Mutating a minibinder against BamD

The target is the outer membrane protein assembly factor BamD from Maribacter.

Target sequence: MKKTQEAAFMGAASYYELSPEYSLDQTDTDKALAKLQTFVNTYPDSEYFEEANLMAKELTTKQEKKAFEIARQFNKIGEFDYTFLTPAVSAFENFVSDYPGSVYREAALFYKFEAATRMALNSLQRLKPQRIEEAMAAYATLKKQFPETAYAKEAEKWLKKIDKESQNFTELSK

Starting binder: MLTNEEMEKIIKALPPELRKALSEIMDEFYEQTKEEGGSSSEEAAQFMERHLVKLENLWKENQKQ

All structures and binding effects described here are computed predictions, and none has been measured.

Q: With the starting binder as the reference, what does L55R+K64R do?

A: The mutant ranks far lower and has no reliable placement on BamD. In the reference, binder Leu55 in helix 3 rests against target Phe84, while binder Lys64 has no lasting contact. Putting a charge against that aromatic ring is the likelier problem, although the mutations are not separated.

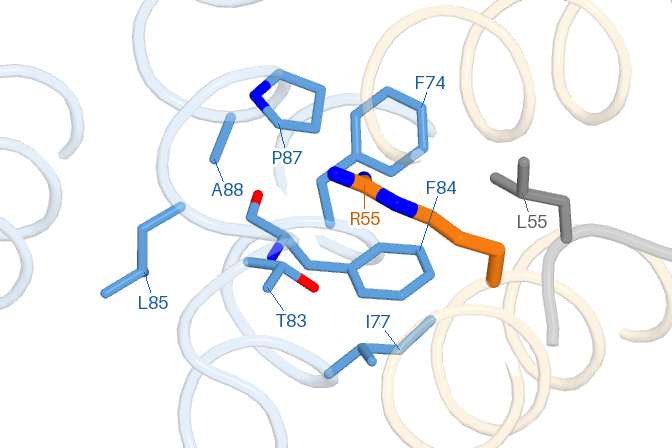
L55R overlaid on the reference pose near target Phe74 and Phe84, with the old side chain gray, the new one orange and target residues blue. The close-ups each come from a single predicted structure, whose polar contacts are dashed; the discussion ignores those that don't recur across predictions.

Q: What happens with L2M alone?

A: It is predicted to impair binding severely, leaving the pose uncertain. Binder Leu2 lies in a loop without a steady target partner, so the contacts do not explain this result.

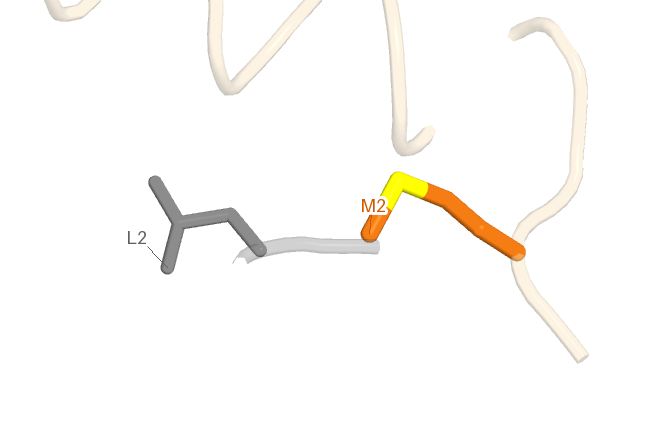
L2M on the reference pose, with no target residue near enough to draw.

Q: How does E17M+A21Y+F47V+N62Q fare?

A: It ranks far lower, with no dependable pose. In the reference, binder Glu17 forms a salt bridge with target Lys66, Ala21 fits against target Phe74 and Pro87, Phe47 meets target Thr83, and Asn62 only grazes the surface. Losing the charge pair or crowding the alanine's site could each contribute.

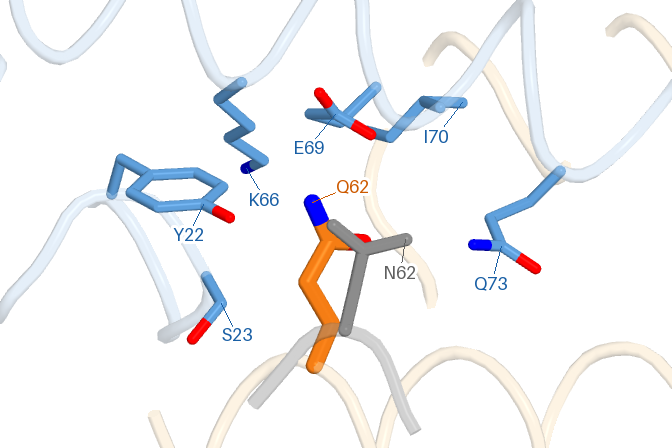
N62Q on the reference pose, near target Tyr22, Ser23 and Gln73.

Q: Where does A21S+E24K+E35K+H51A rank?

A: Far lower, and its placement is unclear. Binder Glu35 originally pairs with target Arg126, which lysine would be expected to repel. Alanine also cannot reproduce binder His51's hydrogen bonds to target Asp81 and Thr83. With four mutations together, the cause stays open.

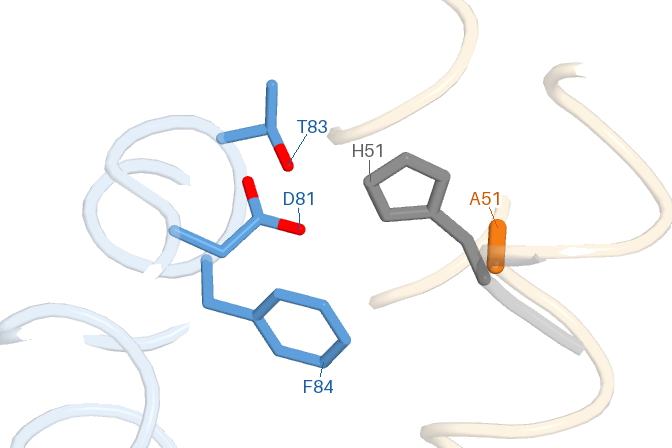
H51A on the reference pose, beside target Asp81, Thr83 and Phe84.

Q: What is the effect of E24D+K54W?

A: Predicted binding is greatly impaired, and no clear complex emerges. Binder Glu24 hydrogen-bonds to target Ser90, which the shorter aspartate may not reach. Binder Lys54 pairs with target Asp81 and lies against Phe84, where tryptophan may be too bulky.

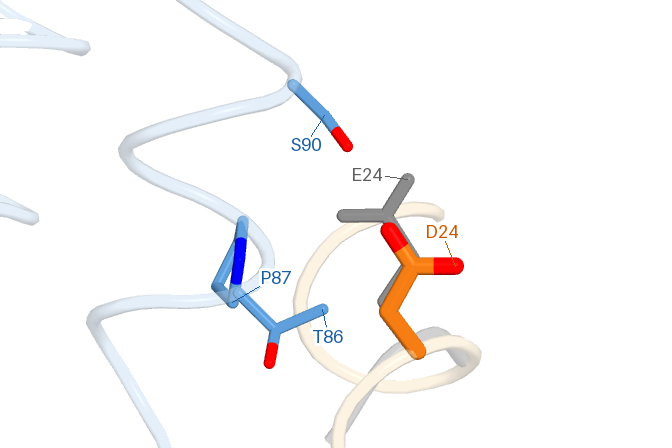
E24D on the reference pose, with target Thr86, Pro87 and Ser90.

Q: How does A21F+Q65Y compare with the reference?

A: It ranks far lower and cannot be placed reliably. Binder Gln65, at the chain's end, only brushes target Glu21. Suspicion therefore falls on binder position 21 in helix 2, where a ring replaces a methyl group nestled against target Phe74 and Pro87.

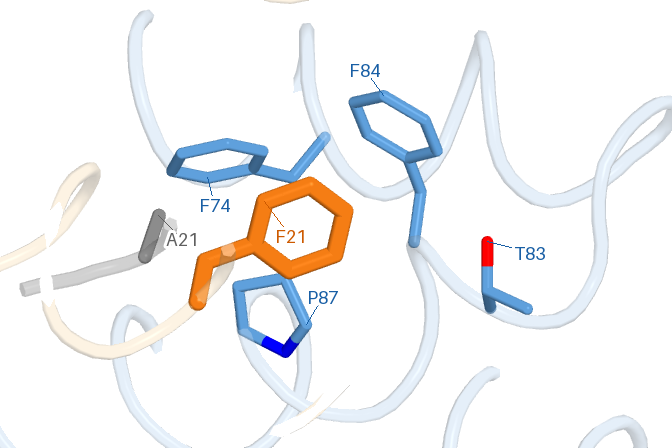
A21F among target Phe74, Thr83, Phe84 and Pro87.

Q: What about A21S+E24R?

A: This mutant also ranks far lower, without a settled pose. Serine is small, but it brings a hydroxyl to the nonpolar site at target Phe74 and Pro87. Arginine reverses the charge of the binder residue that bonds to target Ser90. Either could be costly.

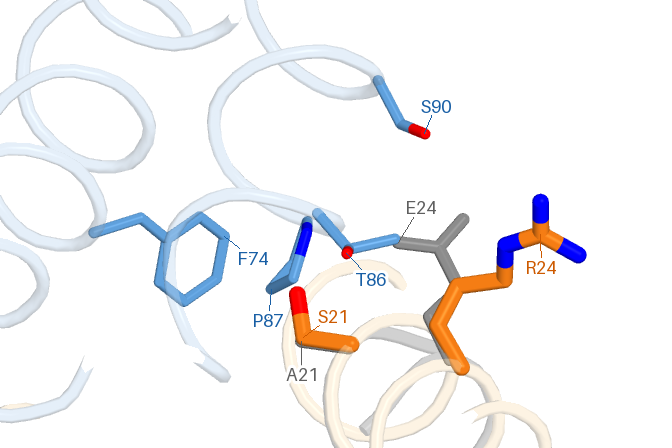
A21S+E24R on the reference pose, near target Phe74, Pro87 and Ser90.

Q: What follows from K20M+L58P+W59Q+Q63R?

A: It is predicted to impair binding greatly, and the pose becomes unreliable. Binder Leu58 sits against target Gln73, Phe74 and Ile77, and binder Trp59 against target Leu24 and Asp25. The other two positions make only glancing contact. Proline probably distorts helix 3 as well as removing a hydrophobic contact.

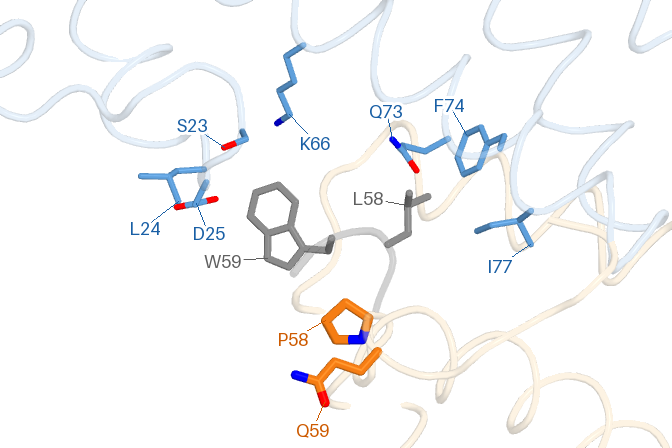
L58P+W59Q on the reference pose, with target Leu24, Asp25, Gln73, Phe74 and Ile77.

Q: How does A21M+I25Y+Q32I+L55E rank?

A: Much lower, with no convincing placement. Binder Ala21, Ile25 and Leu55 together cover target Phe74, Phe84 and Pro87, while binder Gln32 meets target Leu124. Two larger side chains and a new charge plausibly spoil the fit to the nonpolar patch around the phenylalanines.

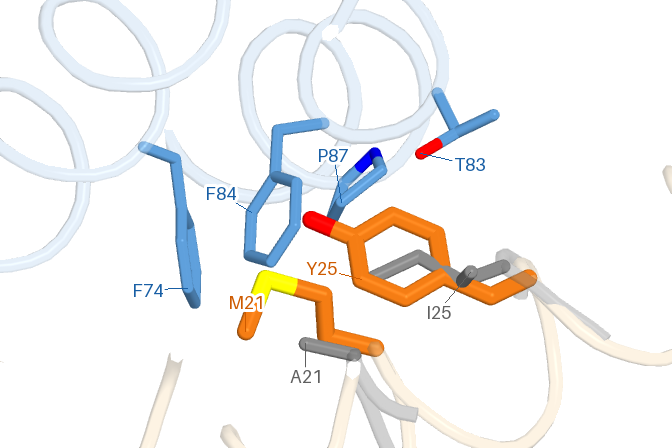
A21M+I25Y on the reference pose, facing target Phe74, Thr83, Phe84 and Pro87.

Q: What does E24I+I25H+L58F+Q63L do?

A: It ranks far lower, and its position on BamD is unresolved. Isoleucine cannot keep binder Glu24's hydrogen bond to target Ser90, histidine puts a polar ring near target Phe84, and phenylalanine adds bulk beside target Phe74 and Ile77. Any of these may matter.

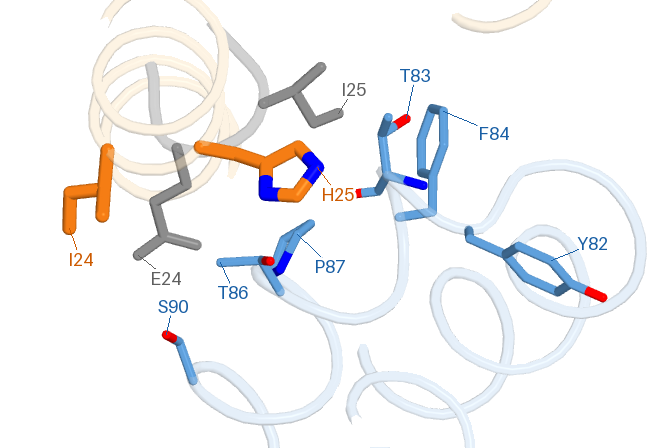
E24I+I25H on the reference pose, near target Thr83, Phe84, Pro87 and Ser90.

Q: How does E35D+H51K fare?

A: It ranks higher and becomes the reference. In helix 3, binder Lys51 turns histidine's hydrogen bond with target Asp81 into a salt bridge, keeps the bond to target Thr83, and leans on that threonine instead of Phe84. In the binder's loop, Asp35 preserves the salt bridge to target Arg126. The new charge pair is the likelier source of the gain.

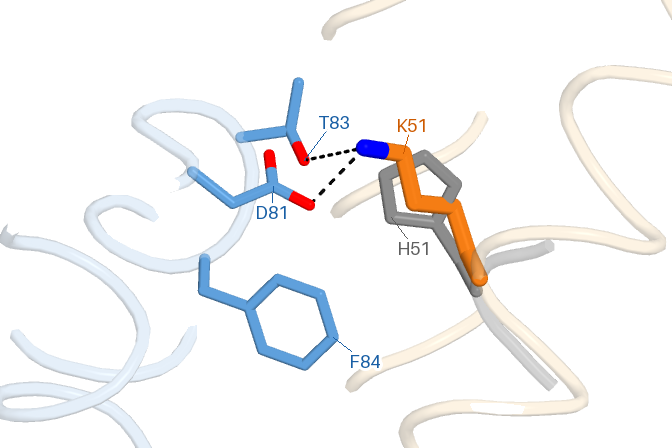
H51K beside target Asp81, Thr83 and Phe84.

Q: Starting from this reference, what does A21Y+Q32T+D35V+K51N do?

A: It is predicted to impair binding sharply. The binder adopts a different pose, in which none of the four new residues holds a steady contact. The salt bridges to target Arg126 and Asp81 are gone, and tyrosine may not fit where binder Ala21 sat.

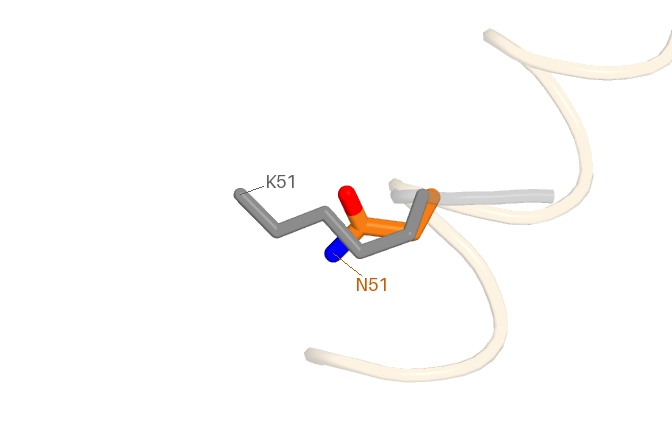
K51N with the old binder overlaid on the new pose and no target residue near enough to draw.

Q: What is the effect of E31G alone?

A: The mutant ranks far lower and lacks a trustworthy pose. Binder Glu31 in helix 2 engages target Arg126 through a salt bridge and a backbone hydrogen bond, and also touches Leu127. Glycine removes the side chain and tends to loosen helices, so both contacts and shape may suffer.

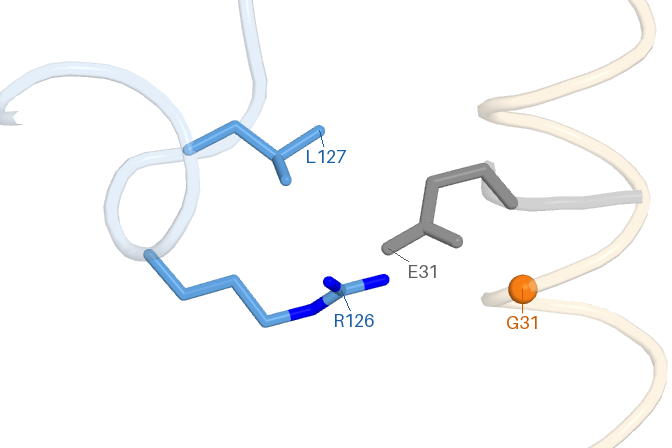
E31G on the reference pose, beside target Arg126 and Leu127.

Q: Where does E28S+D35E rank?

A: About level with the reference, which is kept. Binder Ser28 gives up the salt bridge to target Arg131, while binder Glu35 still pairs with target Arg126. Elsewhere, binder Lys20 loses a hydrogen bond to target Ser90, and binder Glu31 loses both bonds to Arg126. These bonds appear dispensable here, suggesting that E31G costs more than a charge pair.

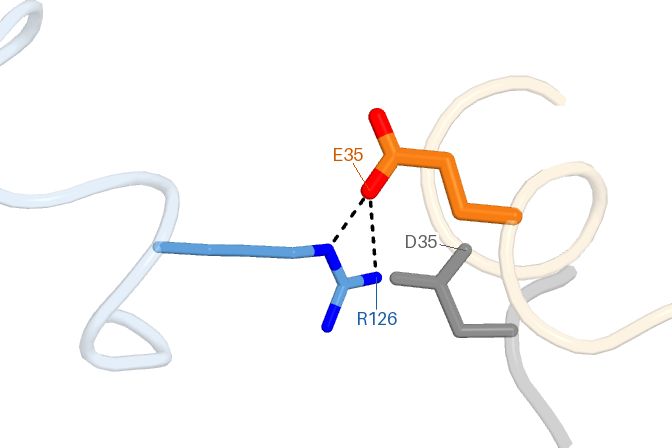
D35E next to target Arg126.

Q: What happens with Q32E alone?

A: It is predicted to improve binding and is carried forward. Binder Gln32 in helix 2 only skims target Leu124 in the reference. Glutamate settles against that leucine and adds a salt bridge to target Arg131. The two side chains are similar in size, so the gain probably comes from placing a negative charge near the target's arginines.

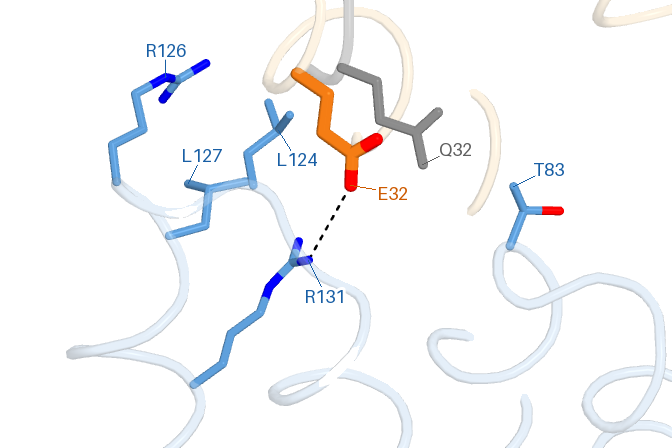
Q32E with target Leu124, Arg126, Leu127 and Arg131.

Q: How does E24F+I25S+E28Y+K54V compare?

A: It ranks far lower, with no well-defined complex. Aromatic rings replace the binder glutamates that bond to target Ser90 and Arg131, and valine cannot pair with target Asp81. Serine also offers much less than binder Ile25 to target Thr83, Phe84 and Pro87. The individual costs cannot be told apart.

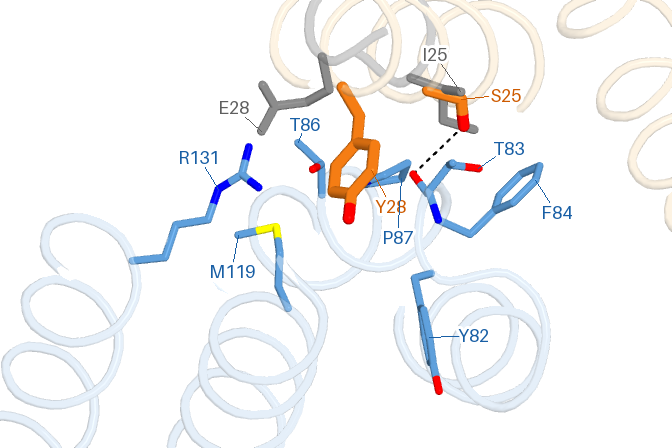
I25S+E28Y near target Thr83, Phe84, Pro87 and Arg131.

Q: What does E28N+K54I+N57K+E61Y do?

A: It ranks higher, and all four mutations join the reference. Binder Ile54 gives up lysine's salt bridge to target Asp81 but now lies against target Ile77 as well as Phe84. Binder Asn28 holds target Arg131 by a hydrogen bond instead of a salt bridge. Binder Lys57 has no regular partner, and Tyr61 just brushes target Gln73. Better hydrophobic coverage may outweigh the lost charge pairs, though no mutant isolates it.

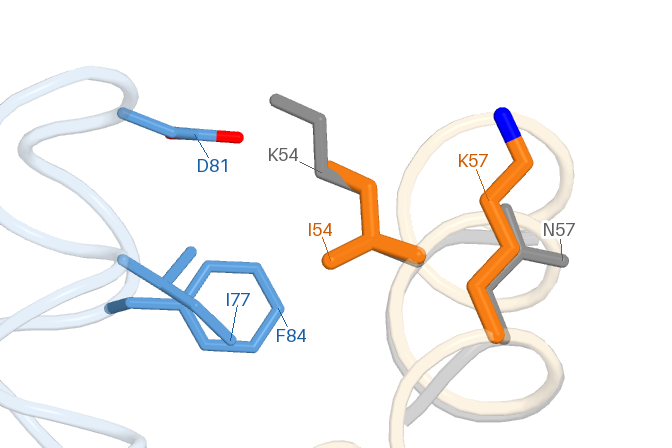
K54I+N57K with target Ile77, Asp81 and Phe84.

Q: How does L55F fare?

A: It ranks lower, so binder Leu55 stays. Both side chains contact target Phe84, and the contacts alone do not explain the difference. The larger, flatter ring may simply fit less well.

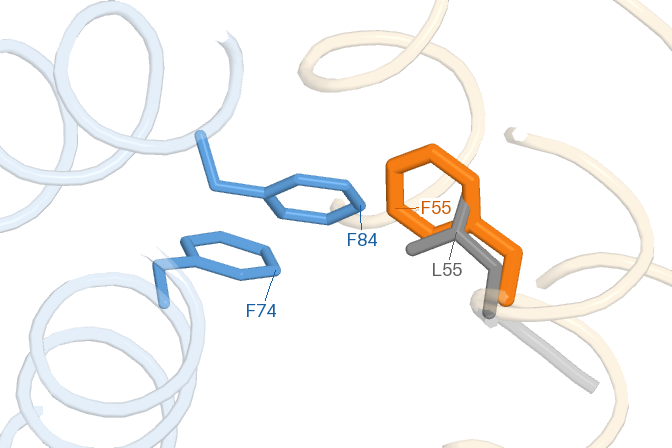
L55F beside target Phe74 and Phe84.

Q: What is the effect of K20Q+Y30A?

A: Predicted binding is essentially unchanged, and the reference stands. Glutamine loses binder Lys20's faint contacts with target Ser90 and Asn94, while binder position 30 has no steady partner before or after. Neither helix 2 side chain seems to contribute much.

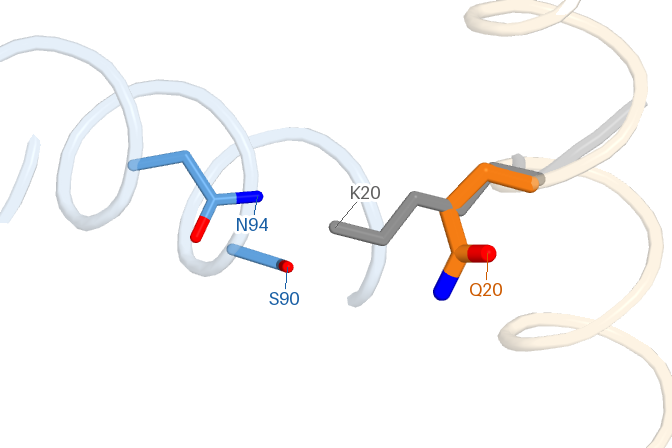
K20Q near target Ser90 and Asn94.

The best design carries E28N+Q32E+E35D+H51K+K54I+N57K+E61Y. It ranks far higher than the starting binder, and its interface is modelled with confidence.

Final binder: MLTNEEMEKIIKALPPELRKALSEIMDNFYEETKDEGGSSSEEAAQFMERKLVILEKLWKYNQKQ

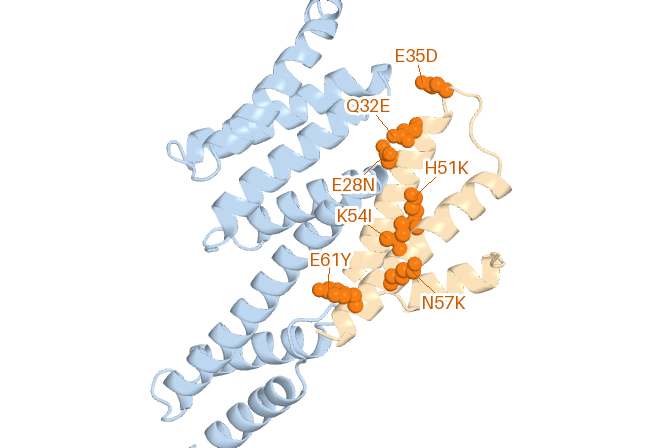
The final complex, with BamD pale blue, the binder pale orange and side chains that differ from the start as orange spheres.

The predictions favor a binder that covers the target's Phe74, Ile77, Phe84 and Pro87 with aliphatic side chains: a small Ala21 and a branched Ile25 from helix 2, and Ile54, Leu55 and Leu58 from helix 3.

Around that patch they favor complementary polar groups. Binder Lys51 pairs with target Asp81, Glu17 with target Lys66, and Glu31 and Asp35 with target Arg126. Binder Glu24 and Asn28 hydrogen-bond to target Ser90 and Arg131, respectively. Glutamate at binder position 32 is the only gain isolated by a single mutation, although in the final model it keeps its contact with target Leu124 without the salt bridge to Arg131. Binder positions 28 and 54 need not be charged.

The predictions argue against glycine at binder position 31, phenylalanine at 55 and, for unclear reasons, methionine at 2. With less certainty, because these mutations come only in combinations, they also disfavor replacing Ala21, Glu24 or Ile25, putting a charge at 55, removing the acid at 35, or placing proline at 58 in helix 3.